# Refining a minibinder against the thioester hydrolase YbgC

The target was the acyl-CoA thioester hydrolase YbgC from Veillonella, or possibly one domain of it. Its site consisted of a β-strand, the loops at either end, nearby helices and a further loop toward the C-terminus.

Target sequence: MHIASVNVRFYETDMMGIAHHSNHFRWFEMARIEFLRQIGVTLWDMMNEDIVFPIMNVSCNYKEPANFDDELHIETYLVKMTRAQMIFRYRMRRVSDGALLATGETKNAFMSKSTGKIVRLDDTFYQPMLAAVEEMPNE

Starting 68-residue minibinder: SYDESVSIDYKYVRDENGKLADAPEIVKAKLNGKELTYKKQDDGSYKFFTEDGEQVPLDLHPPRVYLN

The two are predicted to dock like this:
Amino acid sequence: MHIASVNVRFYETDMMGIAHHSNHFRWFEMARIEFLRQIGVTLWDMMNEDIVFPIMNVSCNYKEPANFDDELHIETYLVKMTRAQMIFRYRMRRVSDGALLATGETKNAFMSKSTGKIVRLDDTFYQPMLAAVEEMPNE
Amino acid sequence: SYDESVSIDYKYVRDENGKLADAPEIVKAKLNGKELTYKKQDDGSYKFFTEDGEQVPLDLHPPRVYLN
């Protein structure tokens, strides 16, 4: 698992100081990339091997608003890994009070950047990602 | 209270040369399990509407392929 940190910026909020719902998907993307970097699988290493991992599905459950200048922790788990697919799950918490603000899930396929066809990862990328799979704790 | 759930399914399209486009198209969007209609904007973002035509406060640019 990985914990990313973000501060909610003024331009990410409406006139009431509440973050727009679309920001959560961008924050999940940042957290997912940081997770992969932590396990030694960078976006650039994969792209250099003609591999990209586009999102096939994204979901978010919005529980409480995030406010301007909140510090957020995004807890990221890789919950499923095959040679053709990965699934991440996210919990977004406000640091000041520990409140669970949102949960999320993304499903990624692997594709050749040059052809756009689905690909299956070889062991170079697959094995370190598989080793990082864990169940998300209940709560 | 306001425990809402959004889900979006994407498809990836190819240009005439077979190269993967930078951004996907939306094929399905749901709010609390109910399908939304959606309209692509000139800037590439999408707006979403309930079956009753009410706009959902969600403006979304689809993720780019190599920054996912």
């Amino acid at each position: 698992m990985h914990i990313a940190s973000v501060n909610v910026r003024f331009y990410e909020t409406d006139m009431m100081g509440i973050a727009h719902h679309s920001n959560h998907f961008r924050w999940f993307e940042m957290a997912r990339i940081e997770f992969l970097r932590q396990i030694g699988v960078t976006l650039w290493d994969m792209m250099n091997e003609d591999i990209v991992f586009p999102i096939m599905n994204v979901s978010c459950n919005y529980k409480e608003p995030a406010n301007f200048d909140d510090e957020l922790h995004i807890e990221t788990y890789l919950v499923k890994m095959t040679r053709a697919q990965m699934i991440f799950r996210y919990r977004m918490r406000r640091v000041s009070d520990g409140a669970l603000l949102a949960t999320g899930e993304t499903k990624n396929a692997f594709m050749s950047k040059s052809t756009g066809k689905i690909v299956r990862l070889d062991d170079t990328f697959y094995q370190p990602m598989l080793a990082a799979v864990e169940e998300m704790p209940n709560e | 209270s306001y425990d809402e759930s959004v889900s979006i399914d994407y498809k990836y399209v190819r240009d005439e040369n077979g190269k993967l486009a930078d951004a996907p198209e939306i094929v399905k969007a749901k709010l609390n399990g109910k399908e939304l209609t959606y309209k692509k904007q000139d800037d590439g973002s999408y707006k979403f509407f309930t079956e009753d035509g009410e706009q959902v406060p969600l403006d979304l640019h689809p993720p780019r392929v190599y920054l996912n």

In the starting model, the binder's first strand ran alongside target M56 to Y62, with binder positions 4, 6, 8 and 10 forming a ladder of backbone hydrogen bonds. Binder loops reached the surrounding surface, including target H21, P54, I55 and M111.

Every structure and outcome here reflects a computer's prediction of the interface, not an experiment. Each round added mutations to the current lead, the best design so far. Mutations always refer to the binder, and target residues are labelled as such.

## 1. Y12H+L67I

Y12H+L67I scored about level with the starting design, which remained the lead. Histidine kept the tyrosine's hydrogen bond to the backbone of target I55 and still touched target P54 and M111, though the smaller ring no longer packed against target I55 or M56. Near the binder's tail, I67 settled against target E29, which leucine had only grazed.

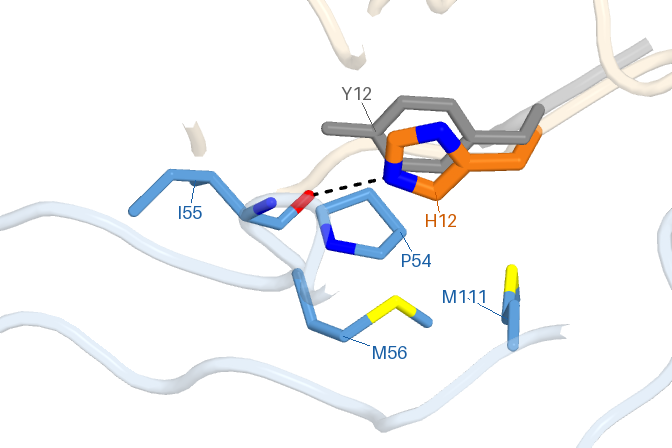
Y12H beside target P54, I55, M56 and M111, with the old side chain gray, the new one orange and target residues blue. Only one of the repeated predictions is pictured each time, with dashes for its possible hydrogen bonds; the text counts only contacts that most of the models share.

## 2. S7E+L60I

S7E+L60I also matched the current lead and was not kept. On the binder's strand, position 7 exchanged a hydrogen bond to target N57 for packing against target S59. Loop residue I60 met target H21 and F25 more fully than leucine had, but its neighbours lost contacts with target S22, so gains and losses may have cancelled.

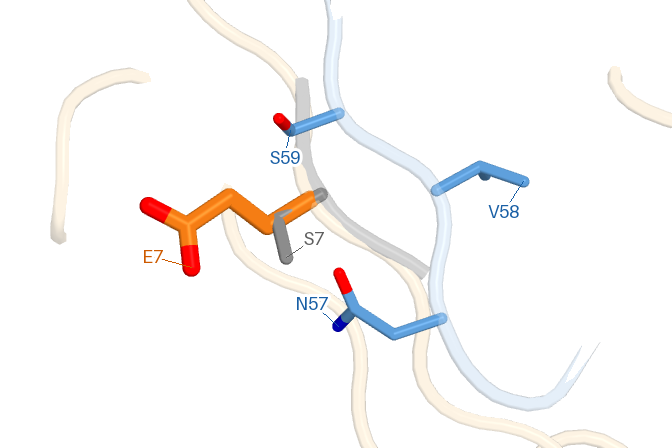
S7E beside target N57, V58 and S59.

## 3. D9M+N68D

With D9M+N68D the score hardly moved, and the lead stood. Methionine lay against target N57 in place of the aspartate's hydrogen bond. At the C-terminus, D68 gave up the asparagine's backbone hydrogen bond to target R32 and its packing against target P54 and I55, suggesting that these contacts were dispensable.

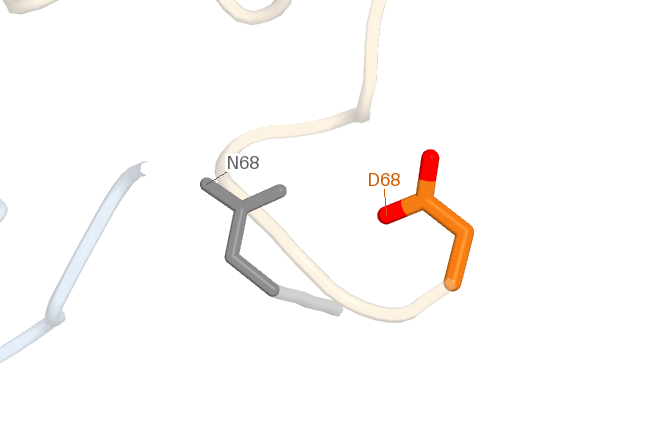
N68D, with the old binder laid onto the new pose.

## 4. Y2M+E4T

Y2M+E4T scored on a par with the current lead and was set aside. Y2 had rested on target K63, E64 and P65, whereas methionine only brushed that region. T4 preserved the backbone pairing with target Y62, consistent with threonine's general comfort in β-strands.

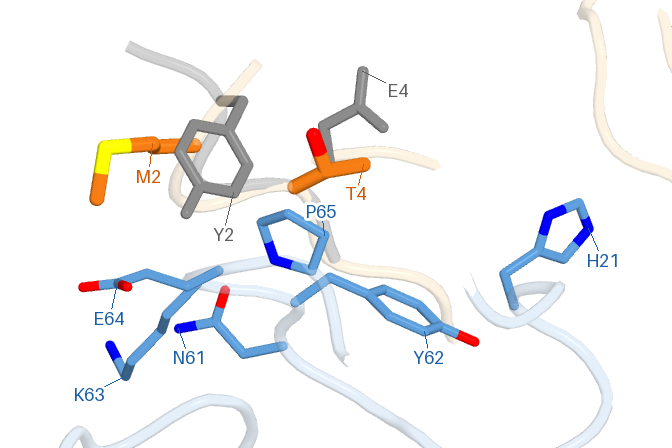
Y2M+E4T beside target H21 and N61 to P65.

## 5. V6P+Y10W+Y12F

V6P+Y10W+Y12F scored far below the current lead. Previously V6 had paired with target C60, Y10 had paired with target M56, and Y12 had hydrogen-bonded to target I55. The variant could not be placed reliably, so its contacts were unknown.

Proline was a natural suspect, because it lacks the backbone NH needed for strand pairing. However, the bulkier tryptophan or the loss of the hydroxyl at position 12 could also have contributed.

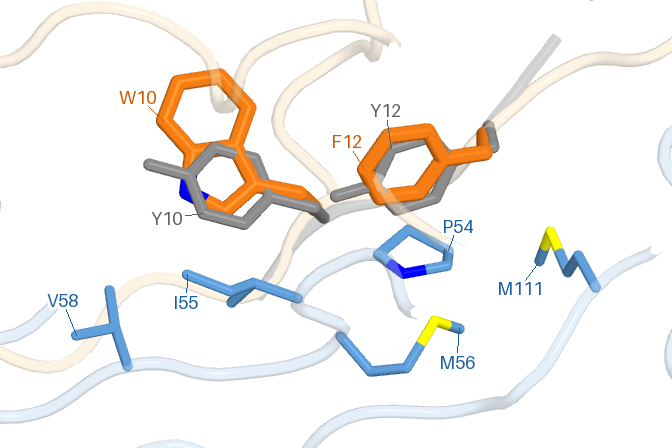
Y10W+Y12F laid onto the earlier design's pose, beside target P54, I55, M56, V58 and M111.

## 6. E4F+N68S

E4F+N68S scored above the starting design and became the current lead. F4 retained the backbone pairing with target Y62 and added packing against that residue, while S68 lost the asparagine's contacts. An aromatic ring plausibly suited the target tyrosine better than a flexible, charged glutamate did, although neither mutation was tested alone.

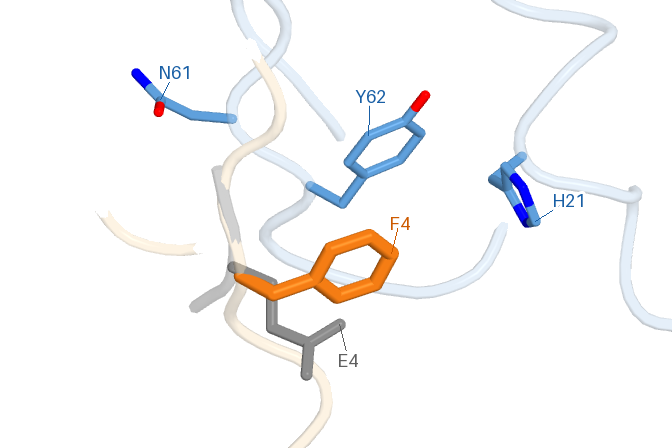
E4F beside target H21, N61 and Y62.

## 7. S5T+S7E+Y12P

Adding S5T+S7E+Y12P lifted the score above the current lead, and all three were carried forward. T5 hydrogen-bonded to target N61, where serine had only packed, and D3 gained a bond to the same residue. E7 again traded target N57 for S59. P12 lost the tyrosine's contacts with target P54 and I55 but stayed against target M56 and M111.

Unlike the proline of round 5, this one sat in a loop, where its rigid backbone was probably easier to accommodate. The gain belonged to the three mutations as a set.

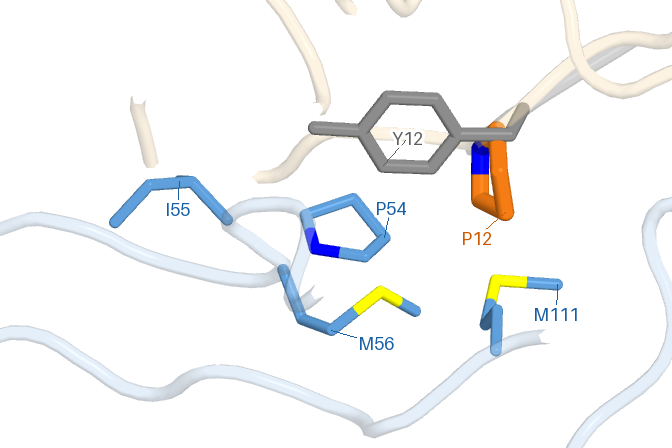
Y12P beside target P54, I55, M56 and M111.

## 8. D59T+S68N

D59T+S68N scored about the same as the current lead and was not adopted. Loop position 59 skimmed target S22 with either side chain. In the lead's model, S68 had come to touch target R32, P54, I55 and N108, while N68 held no stable contact. Once more, releasing the tail seemed to cost little.

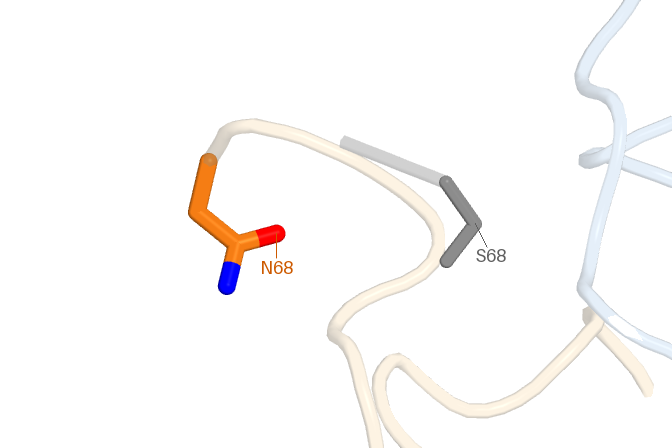
S68N, with the old binder laid onto the new pose.

## 9. I8E+K19H

The I8E+K19H variant scored far below the current lead. E8 kept the isoleucine's backbone bonds to target N57 and V58, but put a charge against the nonpolar valine, which was probably unfavorable. H19 lost the lysine's contact with target S114. The binder also shifted, breaking hydrogen bonds from R14 to target T115 and from L20 to target K113. Either mutation could have been responsible.

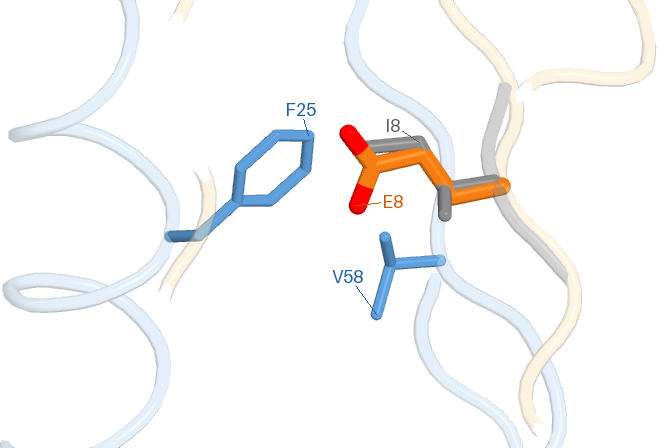
I8E beside target F25 and V58.

## 10. D59T+L67H

D59T+L67H scored above the current lead and replaced it. T59 remained at the fringe of target S22. H67, like the leucine, only grazed target E29 and I33, and it no longer brushed target L43. Elsewhere, V65 gained packing against target K113. These small changes did not clearly explain the improvement.

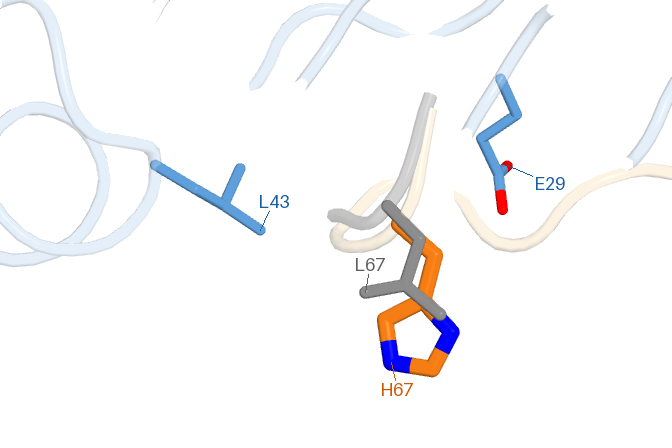
L67H beside target E29 and L43.

## 11. V13L+P24S+S68N

V13L+P24S+S68N dropped the score far below the current lead. Loop positions 13 and 24 had no lasting target contact before or after. N68 actually reached more of the target than serine had, including E29, L43 and F53, while Y10 lost target V58 and P12 lost target M111.

Because S68N had been tolerated in round 8, the other mutations may have disturbed the binder's own shape, for instance by removing a stiffening proline.

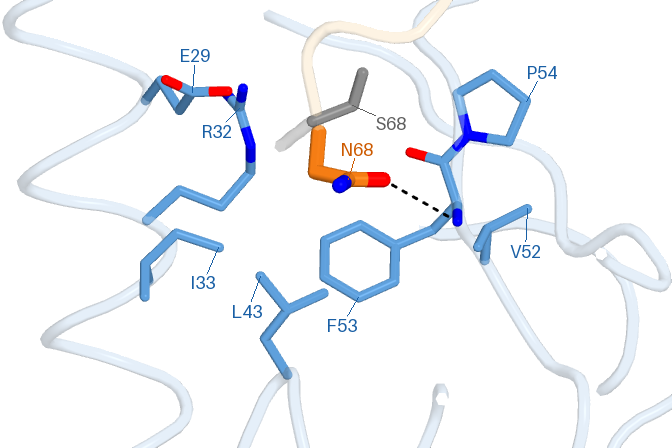
S68N among target E29, R32, L43, F53 and P54.

## 12. P12Y+L60S

P12Y+L60S scored far below the current lead. The restored tyrosine recovered all its original contacts, including the hydrogen bond to target I55. However, the small, polar S60 lost the leucine's packing against target S22 and F25, and K19 and L20 lost contacts with target M111, K113 and S114. Lost nonpolar packing, a loop displaced by tyrosine, or both could account for the fall.

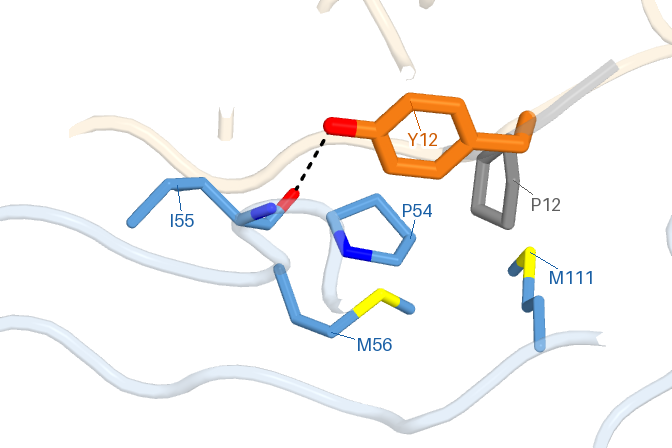
P12Y beside target P54, I55, M56 and M111.

## 13. R14Y+Y66F

R14Y+Y66F scored roughly even with the current lead, which stayed in place. Position 14 moved its hydrogen bond from the backbone of target T115 to that of target G116, where it also packed. Position 66 left target M47 for target V52 and K113. Both loop positions appeared able to swap one set of partners for another.

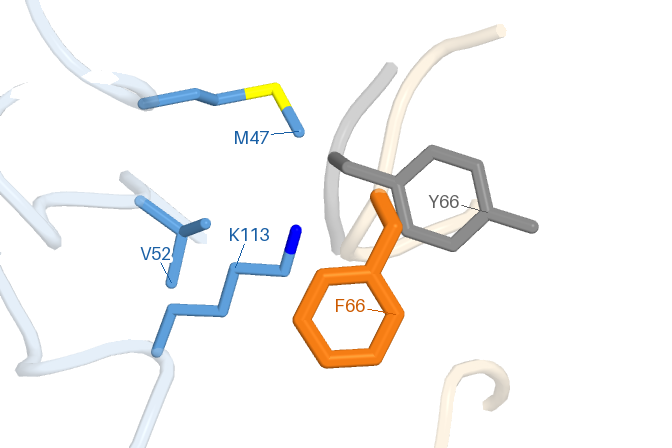
Y66F beside target M47, V52 and K113.

## 14. E7G+P63F

E7G+P63F scored below the current lead. Glycine gave up most of the glutamate's contact with target S59, and its flexibility generally destabilizes strands. F63, despite its size, lost the proline's contact with target I55 and found no steady replacement. Either loss might have mattered.

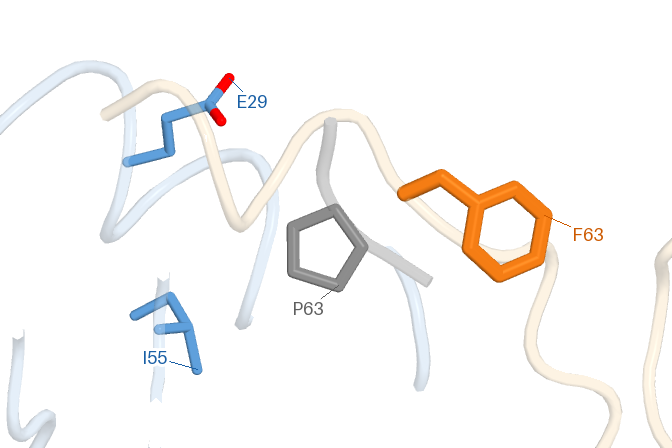
P63F beside target E29 and I55.

## 15. V6A+I8T+D9N

With V6A+I8T+D9N, the design scored far below the current lead. The strand slipped by two residues: A6 paired with target V58 instead of C60, and T8 with target M56 instead of V58. N9 lost the aspartate's hydrogen bond to target N57.

Backbone hydrogen bonds can form in several alignments, or registers. The larger nonpolar side chains of V6 and I8 had probably helped select the original one.

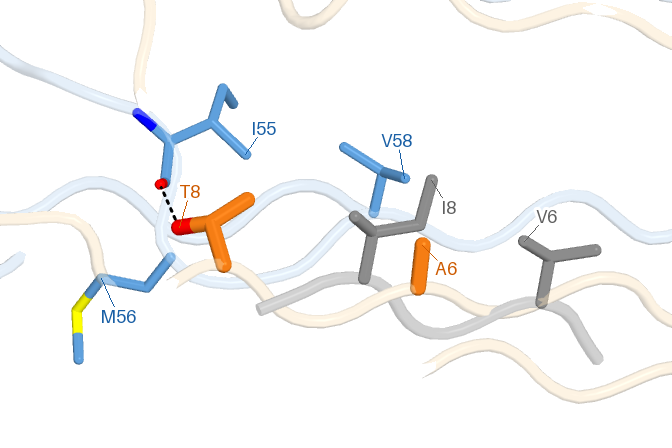
V6A+I8T beside target I55, M56 and V58, with the old binder laid onto the new pose.

## 16. D3W+F4L+I8S

D3W+F4L+I8S scored far below the current lead. W3 replaced a hydrogen bond to target N61 with packing against target C60 and N61. The register slipped again, pairing L4 with target C60 instead of Y62, and S8 with target M56 instead of V58. Both slipped variants had a small polar residue at position 8, which implicated that position without isolating it.

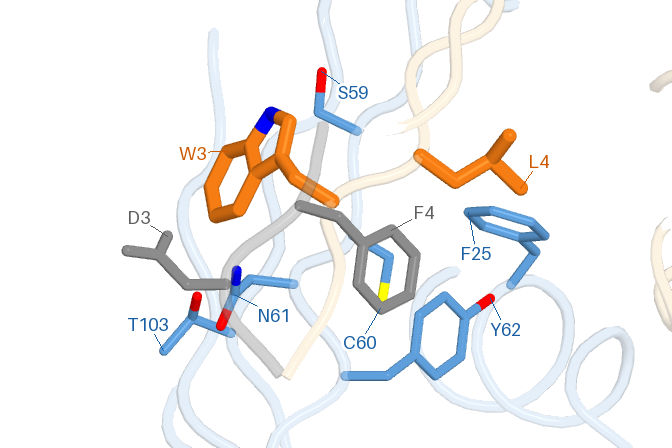
D3W+F4L beside target F25 and S59 to Y62, with the old binder laid onto the new pose.

## The best design and what the target wants

The best design came from round 10. It carried E4F+S5T+S7E+Y12P+D59T+L67H+N68S, scored far above the start and had a confidently predicted interface.

Final sequence: SYDFTVEIDYKPVRDENGKLADAPEIVKAKLNGKELTYKKQDDGSYKFFTEDGEQVPLTLHPPRVYHS

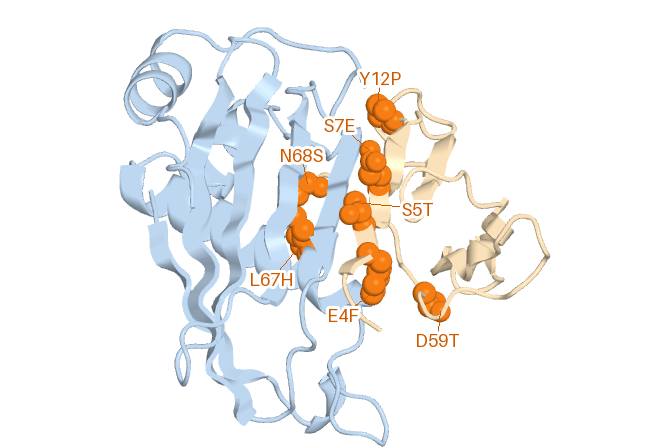
The final complex, with the target pale blue, the binder pale orange and side chains that differ from the start as orange spheres.

The predictions favored a binder strand in one register, with positions 4, 6, 8 and 10 paired to target Y62, C60, V58 and M56, respectively. The preferred pattern had an aromatic ring at 4, β-branched nonpolar residues at 6 and 8, and tyrosine at 10. Between them, polar D3 and T5 hydrogen-bonded to target N61, while position 7 accepted serine or glutamate.

Around the strand, the favored design placed compact P12 and nonpolar L20 against target M111, K19 against target S114, L60 against target F25 and P63 against target I55. Binder positions 2, 14 and 66 appeared more forgiving, and extra contacts at 68 brought no consistent benefit.

Since mutations always came in groups, advice on single positions remains an inference. With that caution, the predictions argued against proline or glycine within the pairing strand, charged or small polar residues at position 8, smaller side chains at 4 and 6, and changes that pull the binder's loops off the nonpolar surfaces flanking the target strand.